User: The target is an RNA-binding S4 domain-containing protein from Eubacteriales: MRGYIPPADDDERLFVRRLGDLVQVVRQRGTSRSTPFLSDRQQELARAALAGLGFEGYAFDGGYPDAERRILRLFGEYGAQEPLPAVCLFAQTLRADRALTHRDYLGALMSLGIRRECIGDILLSEDGAYLFVLDTVAPLVCDELSSVGRCSVCVRAGRAEELPGREERPAQTATVASLRLDAVLAAMLHISRGDAVQLVKSGMVEVNHVSTVSAHYEVFENDVFSIRGRGKYKLCGVGAKSRKGRTFVSYIEY

The starting minibinder is: MTFEELLEKLQELPDTIFDEDKTAEEYLDELISAIKEFLAENPEYAEIFTEAFIREYEEAKEKAGKGELTKRDAWDVIFFAAFDLGFYKLDNQ

Computed backbone of the complex, before any changes:
Amino acid sequence: MRGYIPPADDDERLFVRRLGDLVQVVRQRGTSRSTPFLSDRQQELARAALAGLGFEGYAFDGGYPDAERRILRLFGEYGAQEPLPAVCLFAQTLRADRALTHRDYLGALMSLGIRRECIGDILLSEDGAYLFVLDTVAPLVCDELSSVGRCSVCVRAGRAEELPGREERPAQTATVASLRLDAVLAAMLHISRGDAVQLVKSGMVEVNHVSTVSAHYEVFENDVFSIRGRGKYKLCGVGAKSRKGRTFVSYIEY
Amino acid sequence: MTFEELLEKLQELPDTIFDEDKTAEEYLDELISAIKEFLAENPEYAEIFTEAFIREYEEAKEKAGKGELTKRDAWDVIFFAAFDLGFYKLDNQ
Repeated sequence: MRGYIPPADDDERLFVRRLGDLVQVVRQRGTSRSTPFLSDRQQELARAALAGLGFEGYAFDGGYPDAERRILRLFGEYGAQEPLPAVCLFAQTLRADRALTHRDYLGALMSLGIRRECIGDILLSEDGAYLFVLDTVAPLVCDELSSVGRCSVCVRAGRAEELPGREERPAQTATVASLRLDAVLAAMLHISRGDAVQLVKSGMVEVNHVSTVSAHYEVFENDVFSIRGRGKYKLCGVGAKSRKGRTFVSYIEY
Repeated sequence: MTFEELLEKLQELPDTIFDEDKTAEEYLDELISAIKEFLAENPEYAEIFTEAFIREYEEAKEKAGKGELTKRDAWDVIFFAAFDLGFYKLDNQ
């Protein structure tokens, strides 16, 4: 089966077209270029475009290991020597009545007029959050971000040594009757098969960042599932059948 | 023609598109001929070409019928075909 979904709308087609243009600029001029921060979906589309163009001199970099939102760097003649066009900042909470969330920090950044593509990962800690942002908006964040969720903050340079620990996410295992979306969701979310069907049909589920309402949609190893209100999951492995004919799967919950 | 031979052709076809005498229509014809030859020998690959490519191709055909097709339009169609092959290649590795 073809596991994935072509550009789903005009915005994604434009993204793919612009990436092709950017590759051609790098090839023609020999100078490096970078995208803004890309979502997981945009990174998937970019890898396909780069494979189709036969372009190999690239890297995804979000400012720290295992970053989810990453900049695509396309290397020209001198490319690996150029710094990443993004920085890590720390918004230190001065007085907080409650724990601030990722949404609180993202909302505060967006309220400054900063586009989502300029914002990388936001990593929460007990006394604030690390904010990865493009160089072009870093001064604005330093000068103008003074509160998050009604709490005062002070922005300073973030340091790699201070990043929150990244726990290894242990894979969980289950068995499924088939590699249907509804069956796999039921296993991963610990809900009935019928409830999983309803989740899918109500438009709550994205597979590889594209919405589907087909409960019988066939899923594959490395598929990523976003479920509104429930979180994000990845199908890490598809294994052998059990004695009862069910297929072993492994998955992680983000 | 093999999958890899088609992919190489689609990677090479646009290299000179803006520098050579060939028209946008000739580049589009070369693309389509290559795809048809490939699919005639490899019919199991018919689904590799997605709706995104088909839409770009149909829009280009409409422009060609009006005498409005540009080399940029042809480049885009070739690229979306190459994109589909690239995606298939990654999905099957």

Where do they meet?

Advisor: Binder helix 5 lies across the target's helical V16, G20, L45, A48, A49, G52 and L53. Nearby are the target's charged D10, R13, R17, D21 and E44, and a loop carrying P6 and P7. All structures and outcomes here are computed predictions, untested by experiment. Each trial modifies the best design so far, called the template.

User: Binder F79 rests on target V16, G20, A49 and L53. Tell me if F79W compromises binding.

Advisor: Yes, predicted binding weakens. Tryptophan keeps those contacts and hydrogen-bonds to the target's V16 backbone, but its larger ring may fit less comfortably.

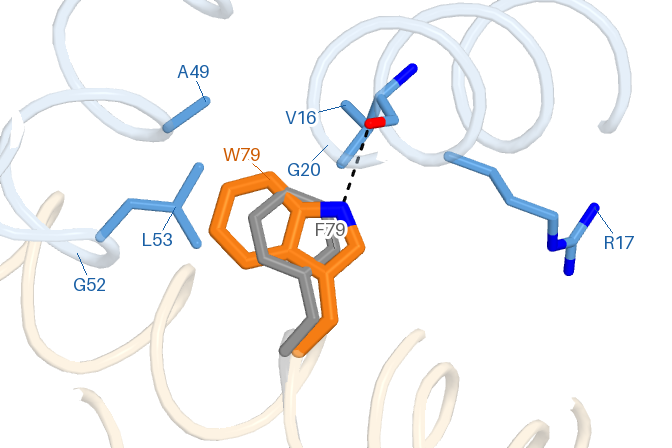
F79W is shown with the old side chain gray, the new one orange, and target residues including V16, G20, A49 and L53 blue. Here and below, any dashes link polar atoms that lie close in one sampled model; the description keeps to bonds found in a majority of the models.

User: Binder R72 forms a salt bridge with target D21, while F83 touches target P7, V16, L45, A48 and A49. Suppose R72K/F83W is introduced. What happens?

Advisor: Binding probably weakens. Lysine keeps the bridge, and tryptophan adds target Y4, P6 and a hydrogen bond to the L45 backbone. However, binder D76 loses its bridge to target R17. This trial cannot separate the two changes.

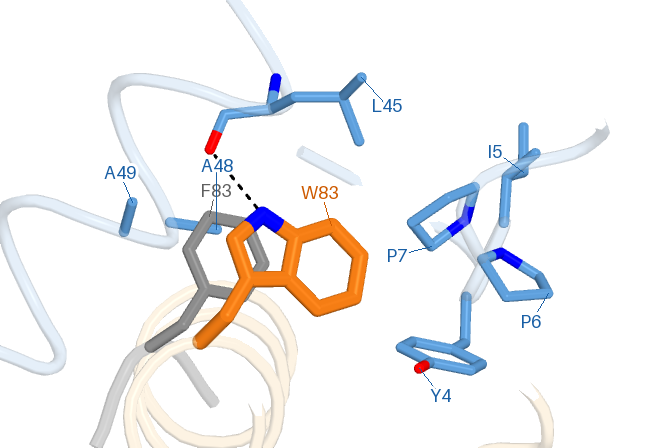
F83W is shown beside target Y4, P6, P7 and L45.

User: Binder E56 bridges to target R13 and R17, and binder D76 also pairs with R17. Predict the outcome of E56Q/D76W on complex formation.

Advisor: It is predicted to be strongly disfavoured, and no reliable binding arrangement emerges. Removing both negative charges plausibly leaves the arginines without partners, though tryptophan's bulk could also interfere.

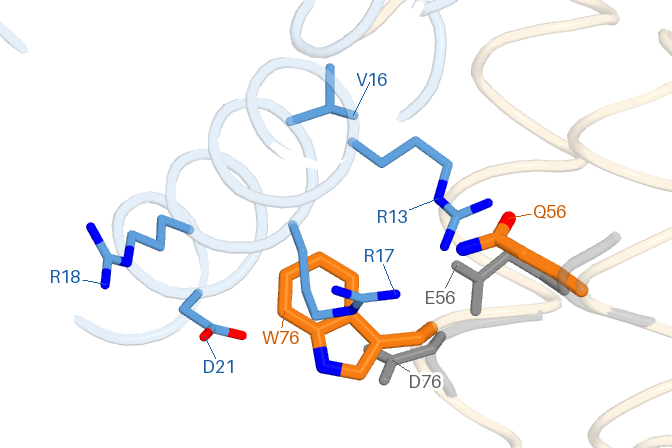
E56Q/D76W is overlaid on the template's pose near target R13 and R17.

User: Binder F87 touches target Y4, E44 and A48. Assess whether F87Y is likely to gain or lose affinity.

Advisor: It is likely to gain, and F87Y joins the template. The ring keeps its contacts while the added hydroxyl can hydrogen-bond to target E44, which probably explains the improvement.

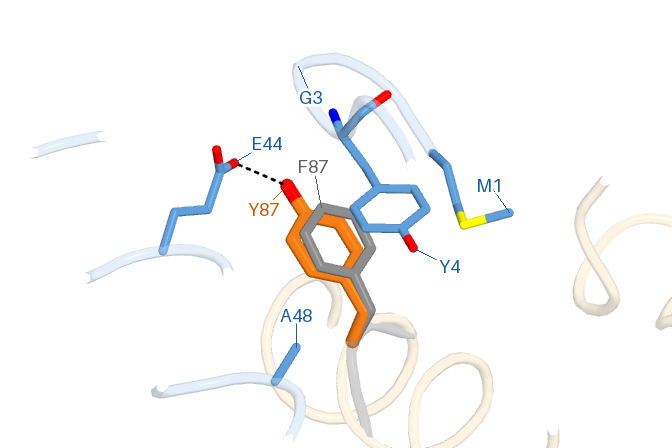
F87Y is shown near target Y4, E44 and A48, with the old binder overlaid on the new pose.

User: Binder F83 still sits against target P7, V16, L45, A48 and A49. Tell me if F83W alone compromises binding.

Advisor: Yes, modelled binding suffers. Tryptophan again reaches target Y4, P6 and the L45 backbone, but leaves V16, and binder Y87 loses its packing and hydrogen bond with target E44. The bigger ring seems to disturb its neighbour.

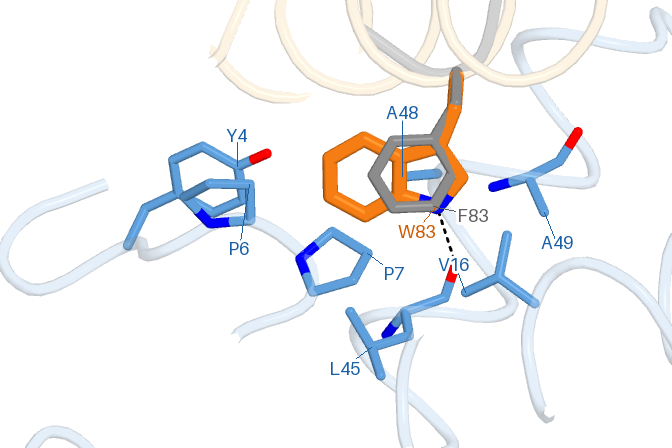
F83W is shown among target P6, P7, V16 and L45.

User: Binder E56 pairs with target R13 and R17, and binder G86 grazes target A48, A51 and G52. Suppose E56I/G86M is introduced. What follows?

Advisor: Binding probably weakens sharply, and the binder cannot be placed with confidence. Isoleucine cannot form salt bridges, and methionine may crowd the target helix. Either or both could be responsible.

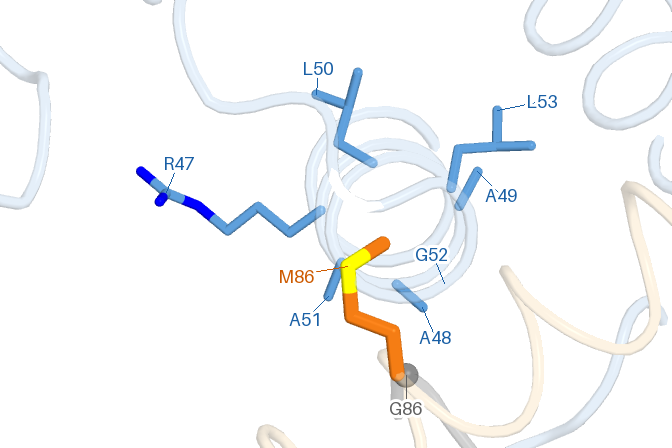
G86M is overlaid on the template's pose beside target A48, A51 and G52.

User: Binder A82 touches target G52. Predict the outcome of A82L on complex formation.

Advisor: It is predicted to be favoured, so A82L enters the template alongside F87Y. Leucine touches the same glycine, perhaps filling more of the space left by its missing side chain.

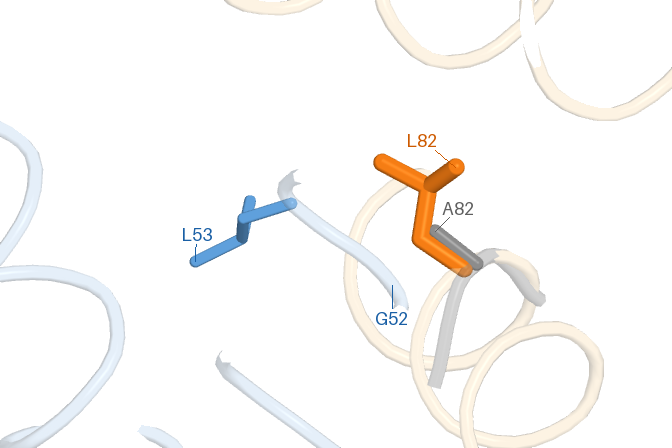
A82L is shown against target G52 and L53.

User: Binder L90 lies against target R47 and A51. Assess whether L90A gains or loses affinity.

Advisor: It likely loses affinity. Alanine makes no lasting contact with the target, presumably because it is too short to reach.

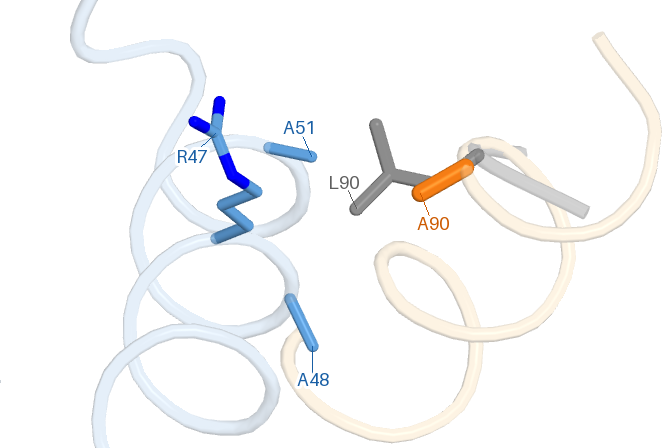
L90A is shown near target R47, A48 and A51.

User: Tell me if E56K, replacing the binder glutamate that pairs with target R13 and R17, compromises binding.

Advisor: Yes, predicted binding drops severely. Both bridges disappear, and lysine puts a positive charge near target R13. Attraction apparently gives way to repulsion, consistent with this position needing an acid.

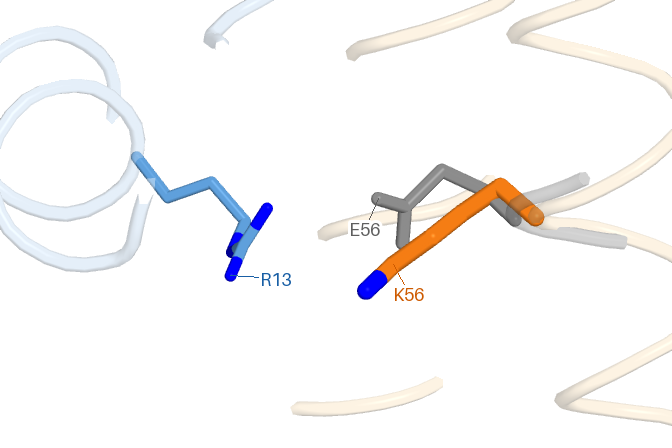
E56K is shown beside target R13, with the old binder overlaid on the new pose.

User: Binder L82 covers target G52. Suppose L82F is introduced. What happens to binding?

Advisor: It probably becomes much weaker. Phenylalanine touches target G52 and L53, and new contacts appear elsewhere, including a bridge from binder D15 to target R27. These contacts don't explain the loss, though a rigid ring may fit poorly where leucine can adjust.

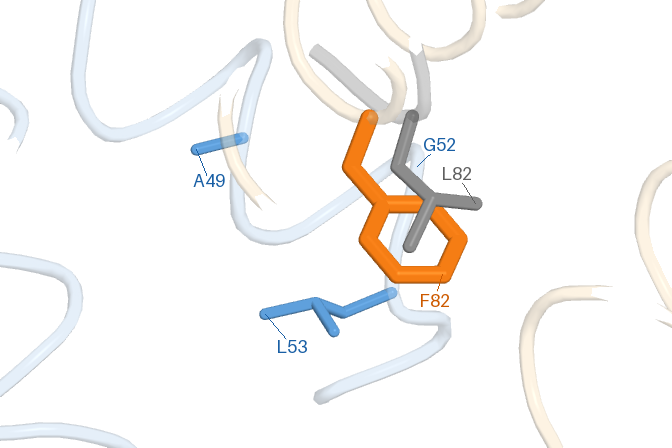
L82F is shown beside target A49, G52 and L53.

User: Binder F83 now contacts target Y4, P7, V16, L45, A48 and A49, while binder D84 just brushes Y4. Predict the outcome of F83W/D84G.

Advisor: Complex formation is predicted to be disfavoured. Tryptophan trades target Y4 for P6 and hydrogen-bonds to the L45 backbone, while glycine has no stable contact. This echoes F83W alone, although glycine may also loosen the binder helix.

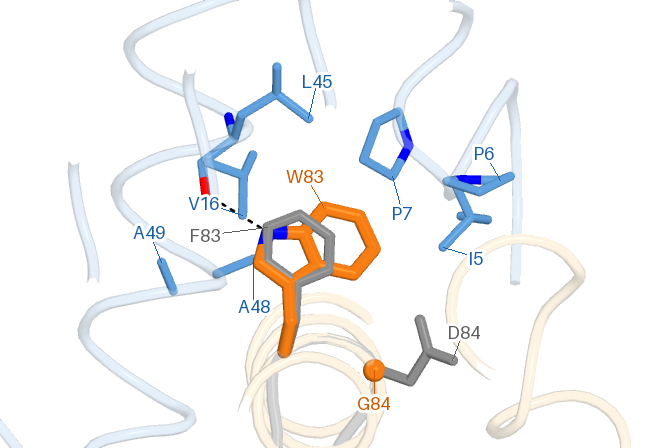
F83W/D84G is shown near target P6, P7, V16 and L45.

User: Binder R72 pairs with target D21. Assess whether R72P gains or loses affinity.

Advisor: It is likely to lose a great deal. The bridge vanishes, and binder T50 leaves target Y4 and P6. Besides removing the charge, proline may distort the backbone of binder helix 5.

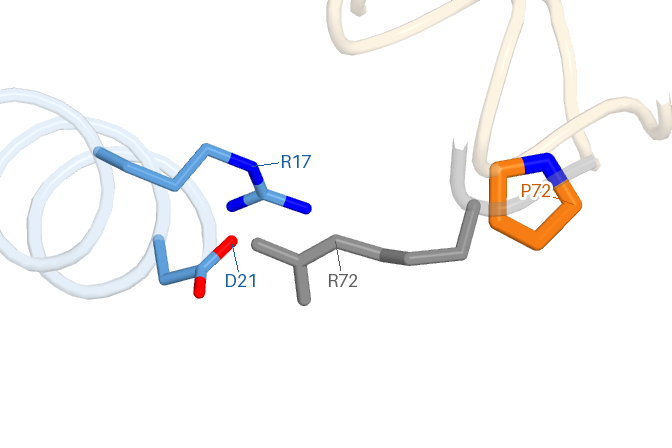
R72P is shown near target R17 and D21.

User: Binder D84 and D91 only skim target Y4 and R2, respectively. Tell me if D84A/D91K compromises binding.

Advisor: It doesn't; predicted binding strengthens, and both changes join the template. Lysine forms a salt bridge with target E44, alanine has no persistent contact, and packing shifts along the target loop. The bridge is a plausible cause, but alanine also suits helices, and neither change is tested alone.

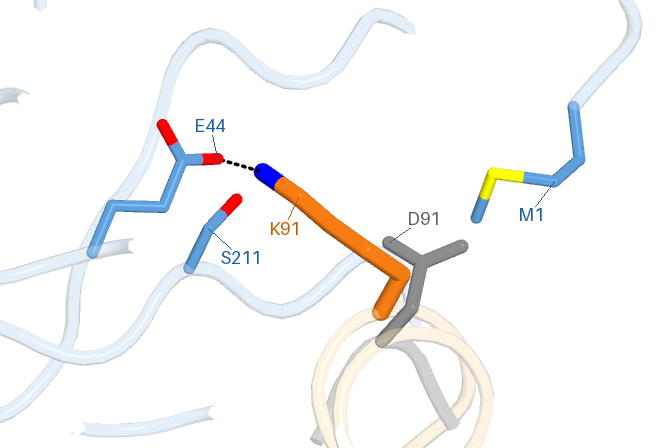
D91K is shown near target M1, E44 and S211, with the old binder overlaid on the new pose.

User: Binder F83 nestles among target P6, P7, V16, L45, A48 and A49. Suppose F83Y is introduced. What then?

Advisor: Binding probably weakens. Tyrosine keeps all but target P6, yet its hydroxyl gains no hydrogen bond to the target. Burying a polar group in this nonpolar pocket is likely costly.

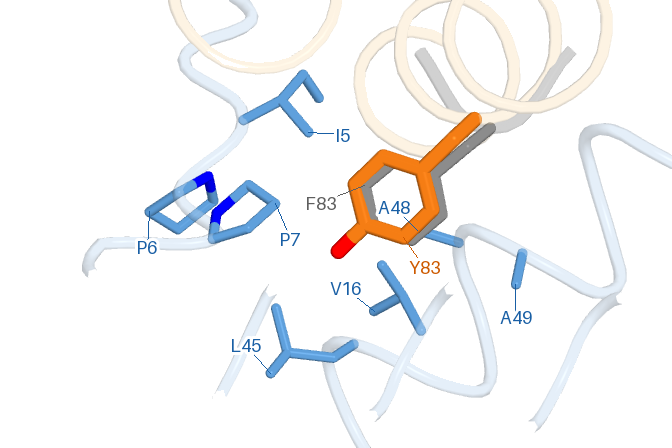
F83Y is shown among target P6, P7, V16, L45 and A49.

User: Which design is best overall?

Advisor: The one carrying A82L/D84A/F87Y/D91K, which has a confidently modelled interface and is predicted to bind far better than the start: MTFEELLEKLQELPDTIFDEDKTAEEYLDELISAIKEFLAENPEYAEIFTEAFIREYEEAKEKAGKGELTKRDAWDVIFFALFALGYYKLKNQ

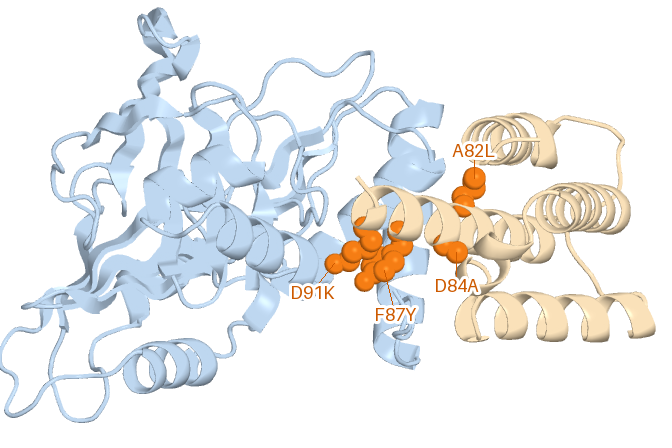
The final complex shows the target in pale blue and the binder in pale orange, with side chains that differ from the start as orange spheres.

User: What does this target want from a binder?

Advisor: The predictions favour a closely fitted nonpolar face on binder helix 5: phenylalanine at 79 and 83, and leucine at 82 and 90. Binder W75 and F80 also pack there, though neither is varied.

Around that face, they favour complementary polar groups: acidic binder E56 and D76 facing the target's R13 and R17 patch, basic binder R72 facing target D21, and binder Y87 and K91 engaging target E44. Support for K91 comes only together with D84A.

They disfavour tryptophan at binder position 79, tryptophan or tyrosine at 83, and alanine at 90. Phenylalanine at 82, proline at 72 and a positive charge at 56 fare especially poorly. Extra contacts alone do not ensure better predicted binding.